Tuning a nanobody against a DUF1330 domain-containing protein

The target is a DUF1330 domain-containing protein from Pseudomonadota.

Target sequence: MPRGYVIATIQITDASRYDKYRALASEAIAAHRGRVLVRGGHNEVMEGSAPGRTVVIEFDSLEQARRFYSSLEYTKARAAREGAADLNWFVVQGIDD

Starting nanobody, numbered sequentially along the chain: QVQLVESGGGLVQAGGSLRLSCAASGFTIDSSLVAWYRQAPGKQRELVAAILEPSTKFYADFVKGRFTISRGNAKNTVYLQMNSLSVEDTAVYYCATDRKTPSGKYENYWGQGTQVTVSS

Here is the predicted structure of the unmutated complex.
């Protein structure tokens, strides 16, 4: 089964509230067996533009990534980051190996 | 012991309104996350709205302005007021909560769902 990925690009606008989000998001990721591959690591723009932080989380399937997003656990995290960041947040299916 | 029961669904014409209720028993909702989800046939269950203490409210982008979530703590009930309904709102609506157990883990509880059907 192809893996599923959460990919996000994040511009933090309220660091204190974003820190509360990070704690709740970490709990939600663990509860849904997400594997964090990238979480705000150093990035370098080679072409175009790249906003803020990059996050990449791997799940066993696209369906599991969707269930994570809509879960009660992640919903608490989303509420905590409301108004604290500008972001793109999406799921994408990995290749079939 | 912990139960959530939805009510207030039914058939309504496009442009109409419904008020859904989520009645809780076995716990007090005044300090809990309570969320409404919906699931249309062949689609994934999606978050509609949530309410958190101290009355923080969250709405999915697709329902902002049309729906209002509120808490009636004296009746141990959460409400979803749904206005300006369209056929795309046809779904089974569920309420859900999580609760911290004595061991510190969170467990999820879901209602049975209430059908909302919007006719054109």
């Amino acid at each position: 089964m192809p893996r599923g990925y959460v990919i996000a690009t994040i511009q933090i606008t309220d660091a204190s509230r974003y820190d509360k989000y990070r704690a709740l998001a970490s709990e939600a990721i663990a509860a849904h067996r997400g594997r964090v591959l990238v979480r705000g690591g150093h990035n370098e723009v080679m072409e175009g533009s790249a906003p803020g932080r990059t996050v990449v989380i791997e799940f066993d399937s696209l369906e599991q990534a969707r269930r994570f997003y809509s879960s009660l656990e992640y919903t608490k995290a989303r509420a905590a980051r409301e108004g604290a960041a500008d972001l793109n947040w999406f799921v994408v299916q990995g290749i079939d190996d | 012991q912990v139960q959530l029961v939805e009510s207030g669904g039914g058939l309504v014409q496009a442009g109409g309104s419904l008020r859904l209720s989520c009645a809780a028993s076995g716990f007090t909702i005044d300090s809990s996350l309570v969320a409404w989800y919906r699931q249309a046939p062949g689609k994934q269950r999606e978050l509609v709205a949530a309410i958190l203490e101290p009355s923080t409210k969250f709405y999915a982008d697709f329902v902002k302005g049309r729906f209002t979530i509120s808490r009636g703590n004296a009746k141990n009930t959460v409400y979803l007021q749904m206005n300006s309904l369209s056929v795309e709102d046809t779904a089974v609506y569920y309420c859900a909560t999580d609760r911290k157990t004595p061991s510190g883990k969170y467990e999820n509880y879901w209602g049975q769902g209430t059908q909302v059907t919007v006719s054109s």

All structures and outcomes here are computed predictions, and none has been measured.

1. Problem: The starting binder, the first baseline, receives L33F in CDR1 and Y106L in CDR3. L33 rests against target L72 and K76, while Y106 grazes K76. Is this mutant predicted to bind more strongly? Solution: Yes, it appears to, and it becomes the baseline. F33 keeps the old contacts and adds target T75, and L106 brushes target E27 and E73. Binder L52 gains target A80, although binder Y37 loses a hydrogen bond to target S70 and binder D98 leaves L72. The ring may cover this helix better, but neither swap can be credited separately.

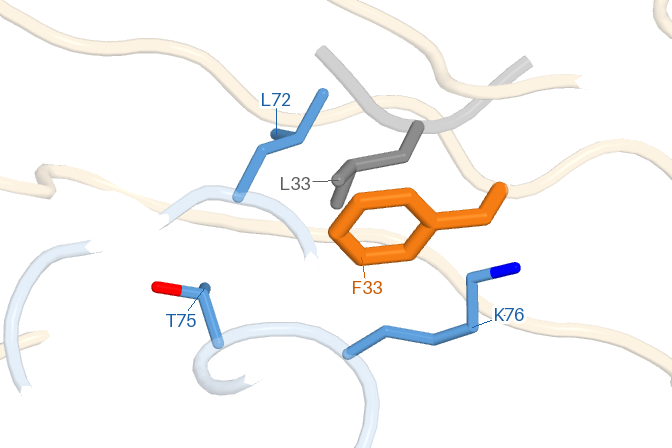
L33F beside target L72, T75 and K76, with the old side chain gray, the new one orange and target residues blue. The close-ups each come from a single predicted structure, whose polar contacts are dashed; the discussion ignores those that don't recur across predictions.

2. Problem: This mutant combines T56S in CDR2 with D98K in CDR3. T56 skims target A79, and D98 forms a salt bridge with target K76. True or false: it is predicted to bind less tightly than the baseline. Solution: True, far less tightly. No reliable bound structure emerges, so its contacts are unknown. A plausible cause is that lysine turns attraction to K76 into repulsion, though T56S may contribute.

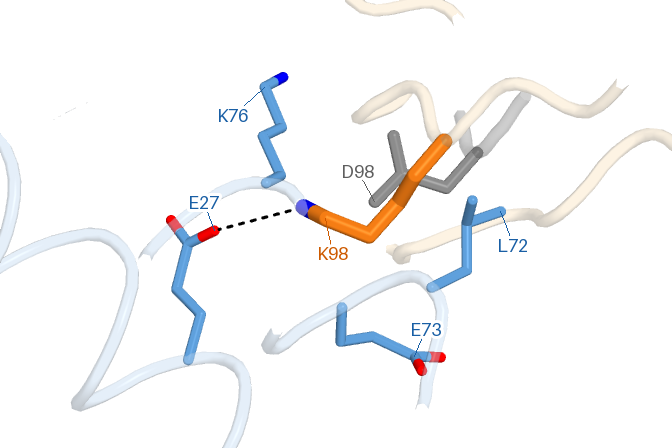
D98K with target E27, L72, E73 and K76.

3. Problem: Binder K100, in CDR3, forms a salt bridge with target E27. Can K100E be expected to benefit engagement of the target? Solution: No, it is predicted to be detrimental. E100 finds no lasting partner, and new hydrogen bonds from binder Y37 to the backbone of target S70 and S71 do not make up for it. Because this swap stands alone, it suggests that a positive charge opposite E27 is useful.

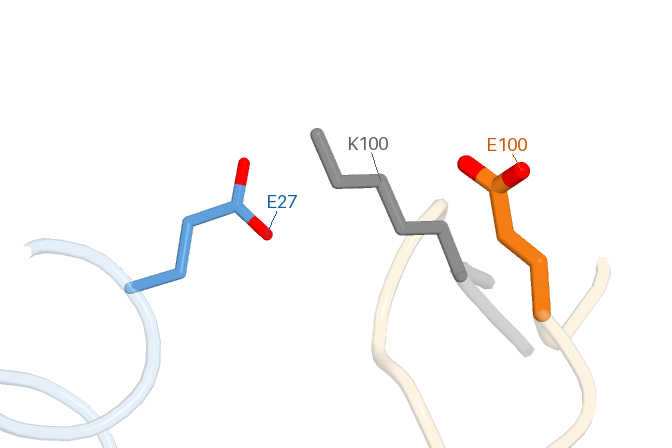
K100E with target E27.

4. Problem: The swaps are F33E and, in CDR2, L52M. F33 lies against target L72, T75 and K76, and L52 against target K76, A79 and A80. True or false: this mutant would outperform the baseline in modelled binding. Solution: False, it would underperform by a wide margin. E33 forms a salt bridge with K76 but leaves L72 and T75, while M52 touches T75 and K76. Binder Y37 loses its L72 packing and T75 hydrogen bond, and binder D98 sits near the like-charged target E73. A new salt bridge apparently cannot repay the disruption from these swaps.

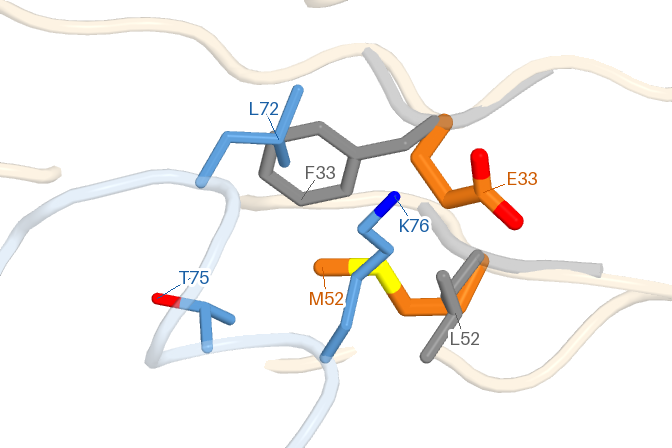
F33E and L52M near target L72, T75 and K76, with the old binder laid onto the new pose.

5. Problem: P54Q changes a CDR2 residue with no stable target contact, and A96M changes a CDR3 residue that touches target L72. Is the pair predicted to weaken the interaction? Solution: Yes, greatly. The mutant cannot be placed on the target with confidence. Methionine may be too long for the space beside L72, or losing proline may loosen CDR2.

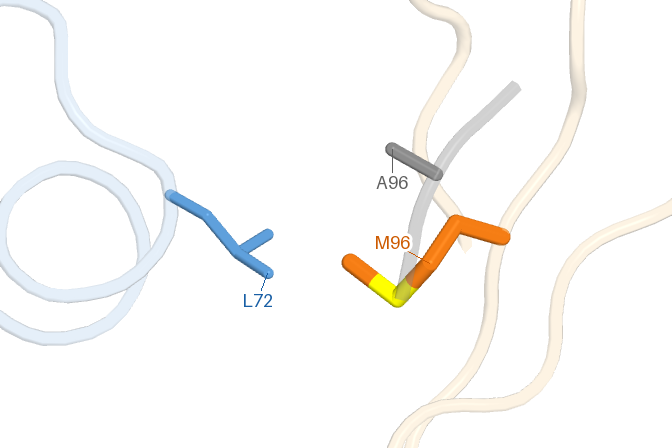
A96M with target L72.

6. Problem: This mutant carries F33W and L106V. F33 covers target L72, T75 and K76, while L106 only brushes target E27 and E73. Is it predicted to bind more strongly? Solution: No, it appears to bind far more weakly, and its bound arrangement is uncertain. Tryptophan's larger ring system may overfill a site that suits phenylalanine, although the valine's share is unknown.

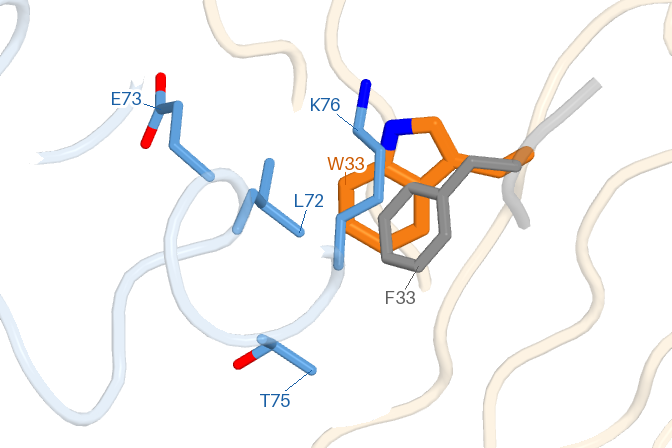
F33W with target L72, E73, T75 and K76.

7. Problem: F58R in CDR2 comes with T97N in CDR3. F58 leans on target R78, A79 and E82, and T97 grazes target L72. True or false: this mutant is expected to bind less tightly than the baseline. Solution: True, much less tightly. R58 still touches R78 and forms a salt bridge with E82, but its charge lies close to target R78 and R81. Repulsion may outweigh that attraction, and T97N could also unsettle CDR3.

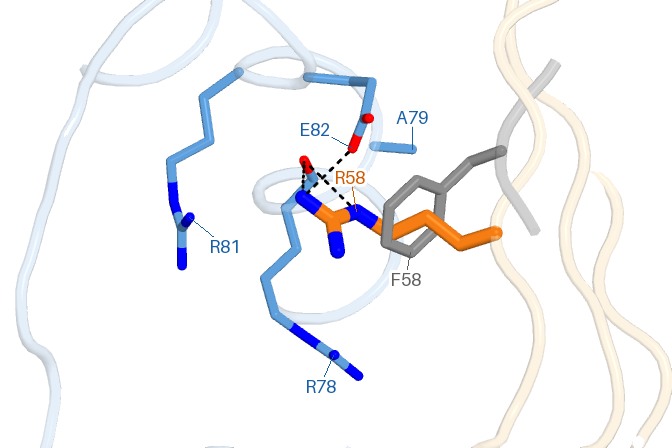
F58R with target R78, A79, R81 and E82.

8. Problem: A96V alone enlarges the binder alanine that meets target L72. True or false: this mutant would outperform the baseline in predicted binding. Solution: False, it would underperform. V96 still meets L72, but binder F33 loses target T75 and binder L52 loses target K76. The branched side chain probably nudges the surfaces out of register, which fits the idea that position 96 has little spare room.

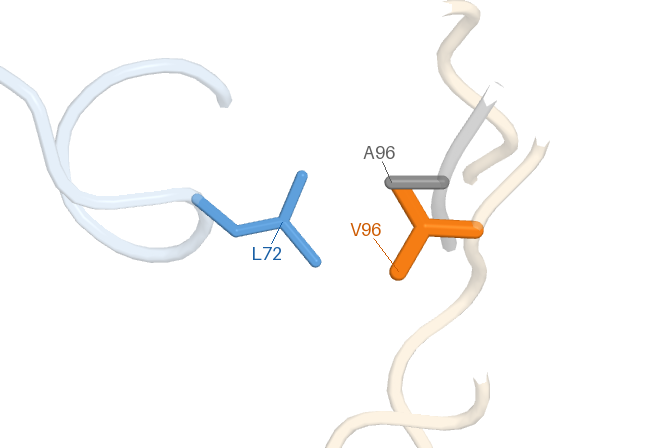
A96V with target L72.

9. Problem: K57P replaces a CDR2 lysine that has no lasting target contact, and D98E lengthens the acid paired with target K76. Can these swaps be expected to benefit engagement? Solution: Yes, they are predicted to be beneficial, and both enter the baseline. E98 keeps the salt bridge, adds a backbone hydrogen bond with K76, and nestles against target L72 and K76. P57 just reaches target E82. Glutamate's extra reach may improve the fit and proline may stiffen CDR2, but their effects are not separated.

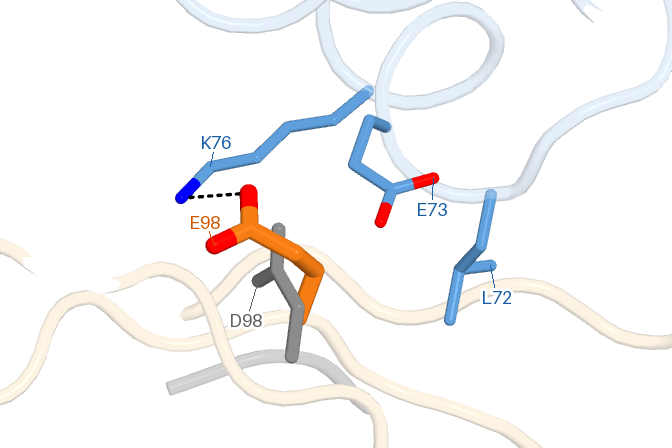
D98E with target L72, E73 and K76.

10. Problem: E98W replaces the binder glutamate that now touches target L72 and bonds with target K76. Does it weaken the modelled interaction? Solution: Yes, it does. W98 lies against target L72, E73 and K76, but the salt bridge and hydrogen bond disappear, and binder L106 slips off target E27. Charge pairing seems more valuable here than a broad aromatic surface.

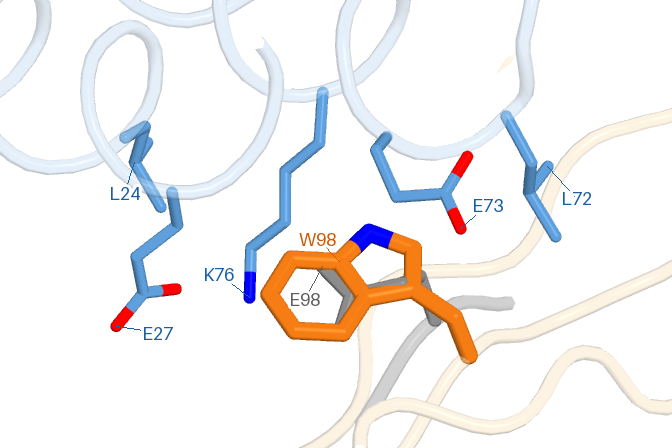
E98W with target L24, E27, L72, E73 and K76.

11. Problem: The swaps are T97Y and K100G. T97 skims target L72, while K100 lies along target E27 and forms a salt bridge with it. Is this mutant predicted to bind more strongly? Solution: No, it appears to bind much more weakly. Y97 still only skims L72, and G100 holds no stable contact. Losing the E27 pairing probably hurts, and a more flexible loop or added bulk at position 97 may deepen the loss.

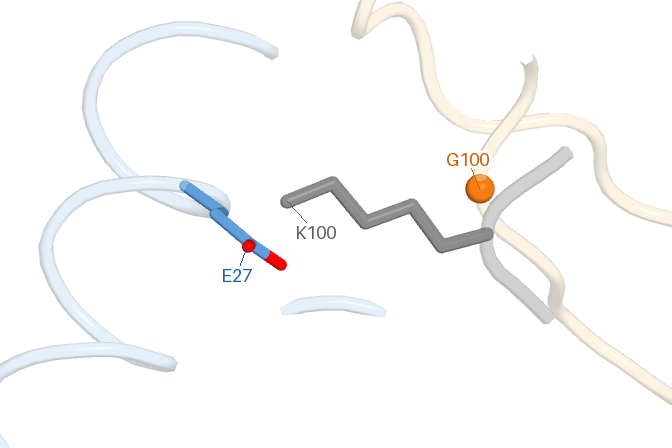
K100G with target E27.

12. Problem: F33Y adds a hydroxyl to the binder ring that now covers target L72, T75, K76 and A79. True or false: this mutant is predicted to bind less tightly than the baseline. Solution: False; predicted binding is roughly equal, and F33 stays. Y33 touches L72 and K76 and hydrogen bonds to their backbone, but gives up T75 and A79. Binder Y37 also gains hydrogen bonds to the target backbone, while binder L52 loses target A80. The polar gains and packing losses seem to cancel.

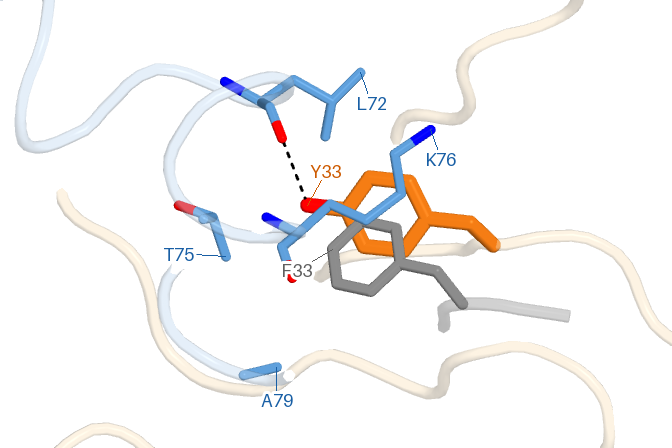
F33Y with target L72, T75, K76 and A79.

13. Problem: K100Y and N108Y put tyrosines into CDR3. K100 pairs with target E27, while N108 touches target L72 and hydrogen bonds to target E73. True or false: this mutant would outperform the baseline in computed binding. Solution: False, it would fall far short. No dependable complex is predicted. The rings may crowd the interface while removing well-matched polar partners.

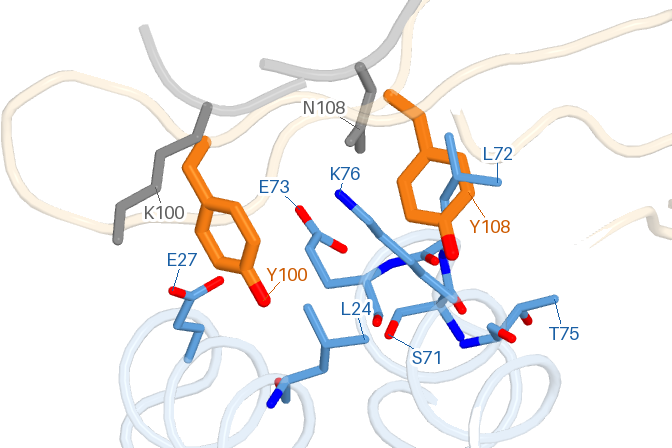
K100Y and N108Y laid onto the earlier design's pose, near target residues including E27, L72 and E73.

14. Problem: T97I is paired with E98D. T97 has only a glancing contact with target L72, whereas E98 rests on L72 and bonds with target K76. Can this pair be expected to benefit engagement? Solution: No, it is predicted to be strongly detrimental. I97 remains marginal to the interface. D98 keeps L72 and the salt bridge but loses its packing and hydrogen bond with K76, and binder L106 leaves target E27. The shorter acid may cost something, but these contacts do not readily explain so large a drop.

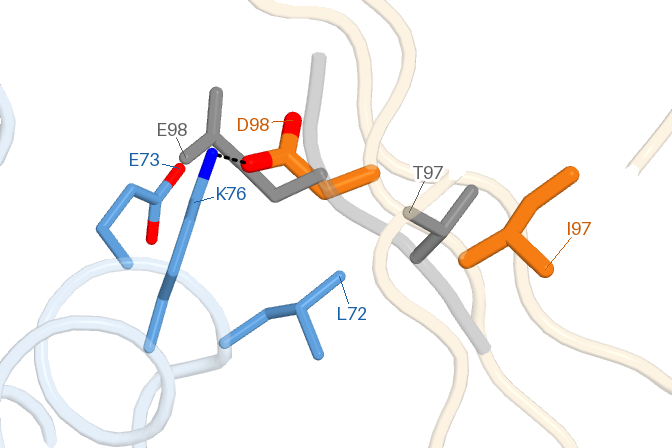
T97I and E98D with target L72, E73 and K76.

15. Problem: Here E98D accompanies F58N. F58 contacts target R78, A79 and E82, and E98 engages target L72 and K76. Do these swaps weaken the predicted interaction? Solution: Yes, they weaken it. N58 hydrogen bonds to E82 but leaves R78 and A79. D98 keeps its salt bridge but loses L72 and the backbone hydrogen bond. Reduced packing at either position could be responsible, despite a new hydrogen bond from binder S55 to target A79.

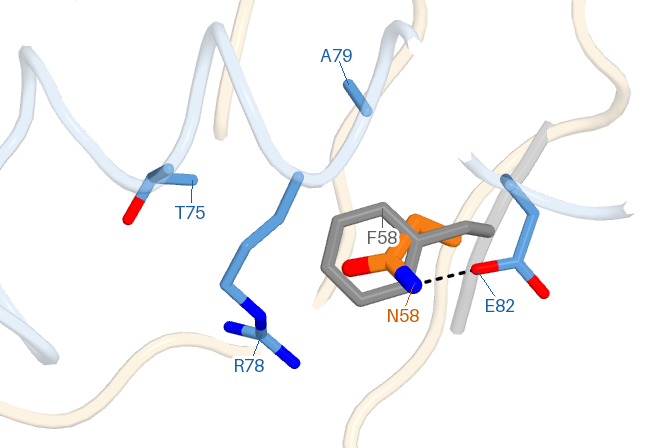
F58N with target T75, R78, A79 and E82.

16. Problem: This mutant carries A96K and N108G. Both original residues touch target L72, and N108 also hydrogen bonds to target E73. Is it predicted to bind more strongly? Solution: No, it appears to bind far more weakly, with no trustworthy placement on the target. Lysine probably fits poorly beside the nonpolar L72, and glycine has no side chain to offer E73.

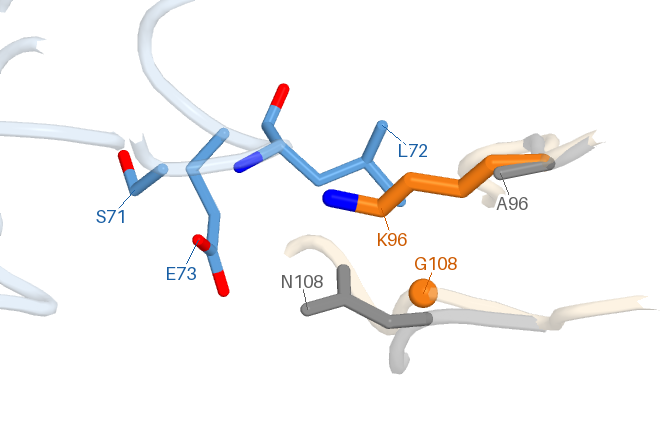
A96K and N108G laid onto the earlier design's pose, with target S71, L72 and E73.

17. Problem: F58L exchanges the binder ring lying on target R78, A79 and E82 for a smaller nonpolar side chain. True or false: this mutant is predicted to bind less tightly than the baseline. Solution: False; it is predicted to bind more tightly and becomes the baseline. L58 keeps the same partners, while binder S55 now touches E82 and hydrogen bonds to its backbone. Leucine may let CDR2 settle closer while preserving packing that arginine and asparagine give up.

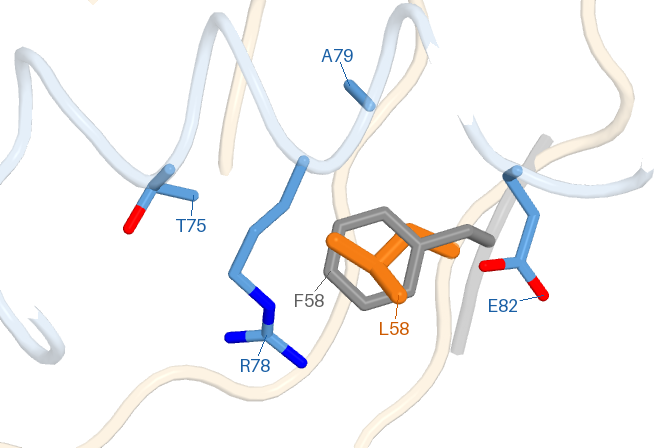
F58L with target T75, R78, A79 and E82.

The best design overall carries L33F, K57P, F58L, D98E and Y106L, and is predicted to bind far better than the start.

Final sequence: QVQLVESGGGLVQAGGSLRLSCAASGFTIDSSFVAWYRQAPGKQRELVAAILEPSTPLYADFVKGRFTISRGNAKNTVYLQMNSLSVEDTAVYYCATERKTPSGKLENYWGQGTQVTVSS

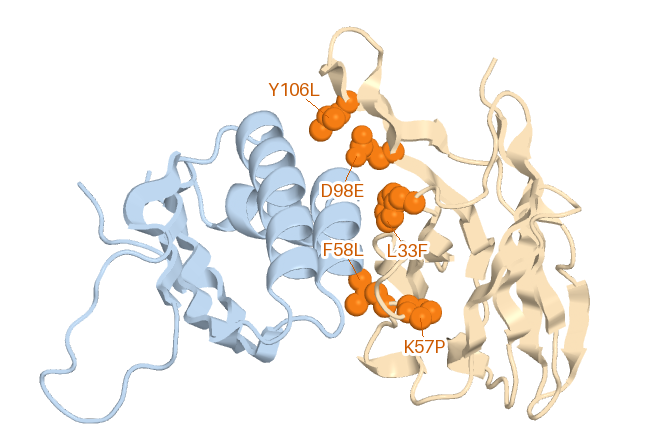
The final complex, with the target pale blue, the binder pale orange and side chains that differ from the start as orange spheres.

The predictions favor a binder that covers the target's helical surface from L72 to A80 with closely fitting, mostly nonpolar side chains. On the binder, that means phenylalanine or tyrosine at 33, leucine at 58 and a small alanine at 96. Framework residues Y37, L47 and W110 add contacts around target L72 and T75, while binder L52 and S55 meet target A80.

Around this core, the predictions favor matched polar partners: binder E98 for target K76, binder K100 for target E27 and, less certainly, binder N108 for target E73.

They argue against reversing or removing those charges, enlarging position 96, or trading packing at 33 and 58 for a new salt bridge. Tryptophan at 33 and replacements for binder T97 also look risky, though these, like several of the other swaps, appear only in pairs and cannot be blamed alone.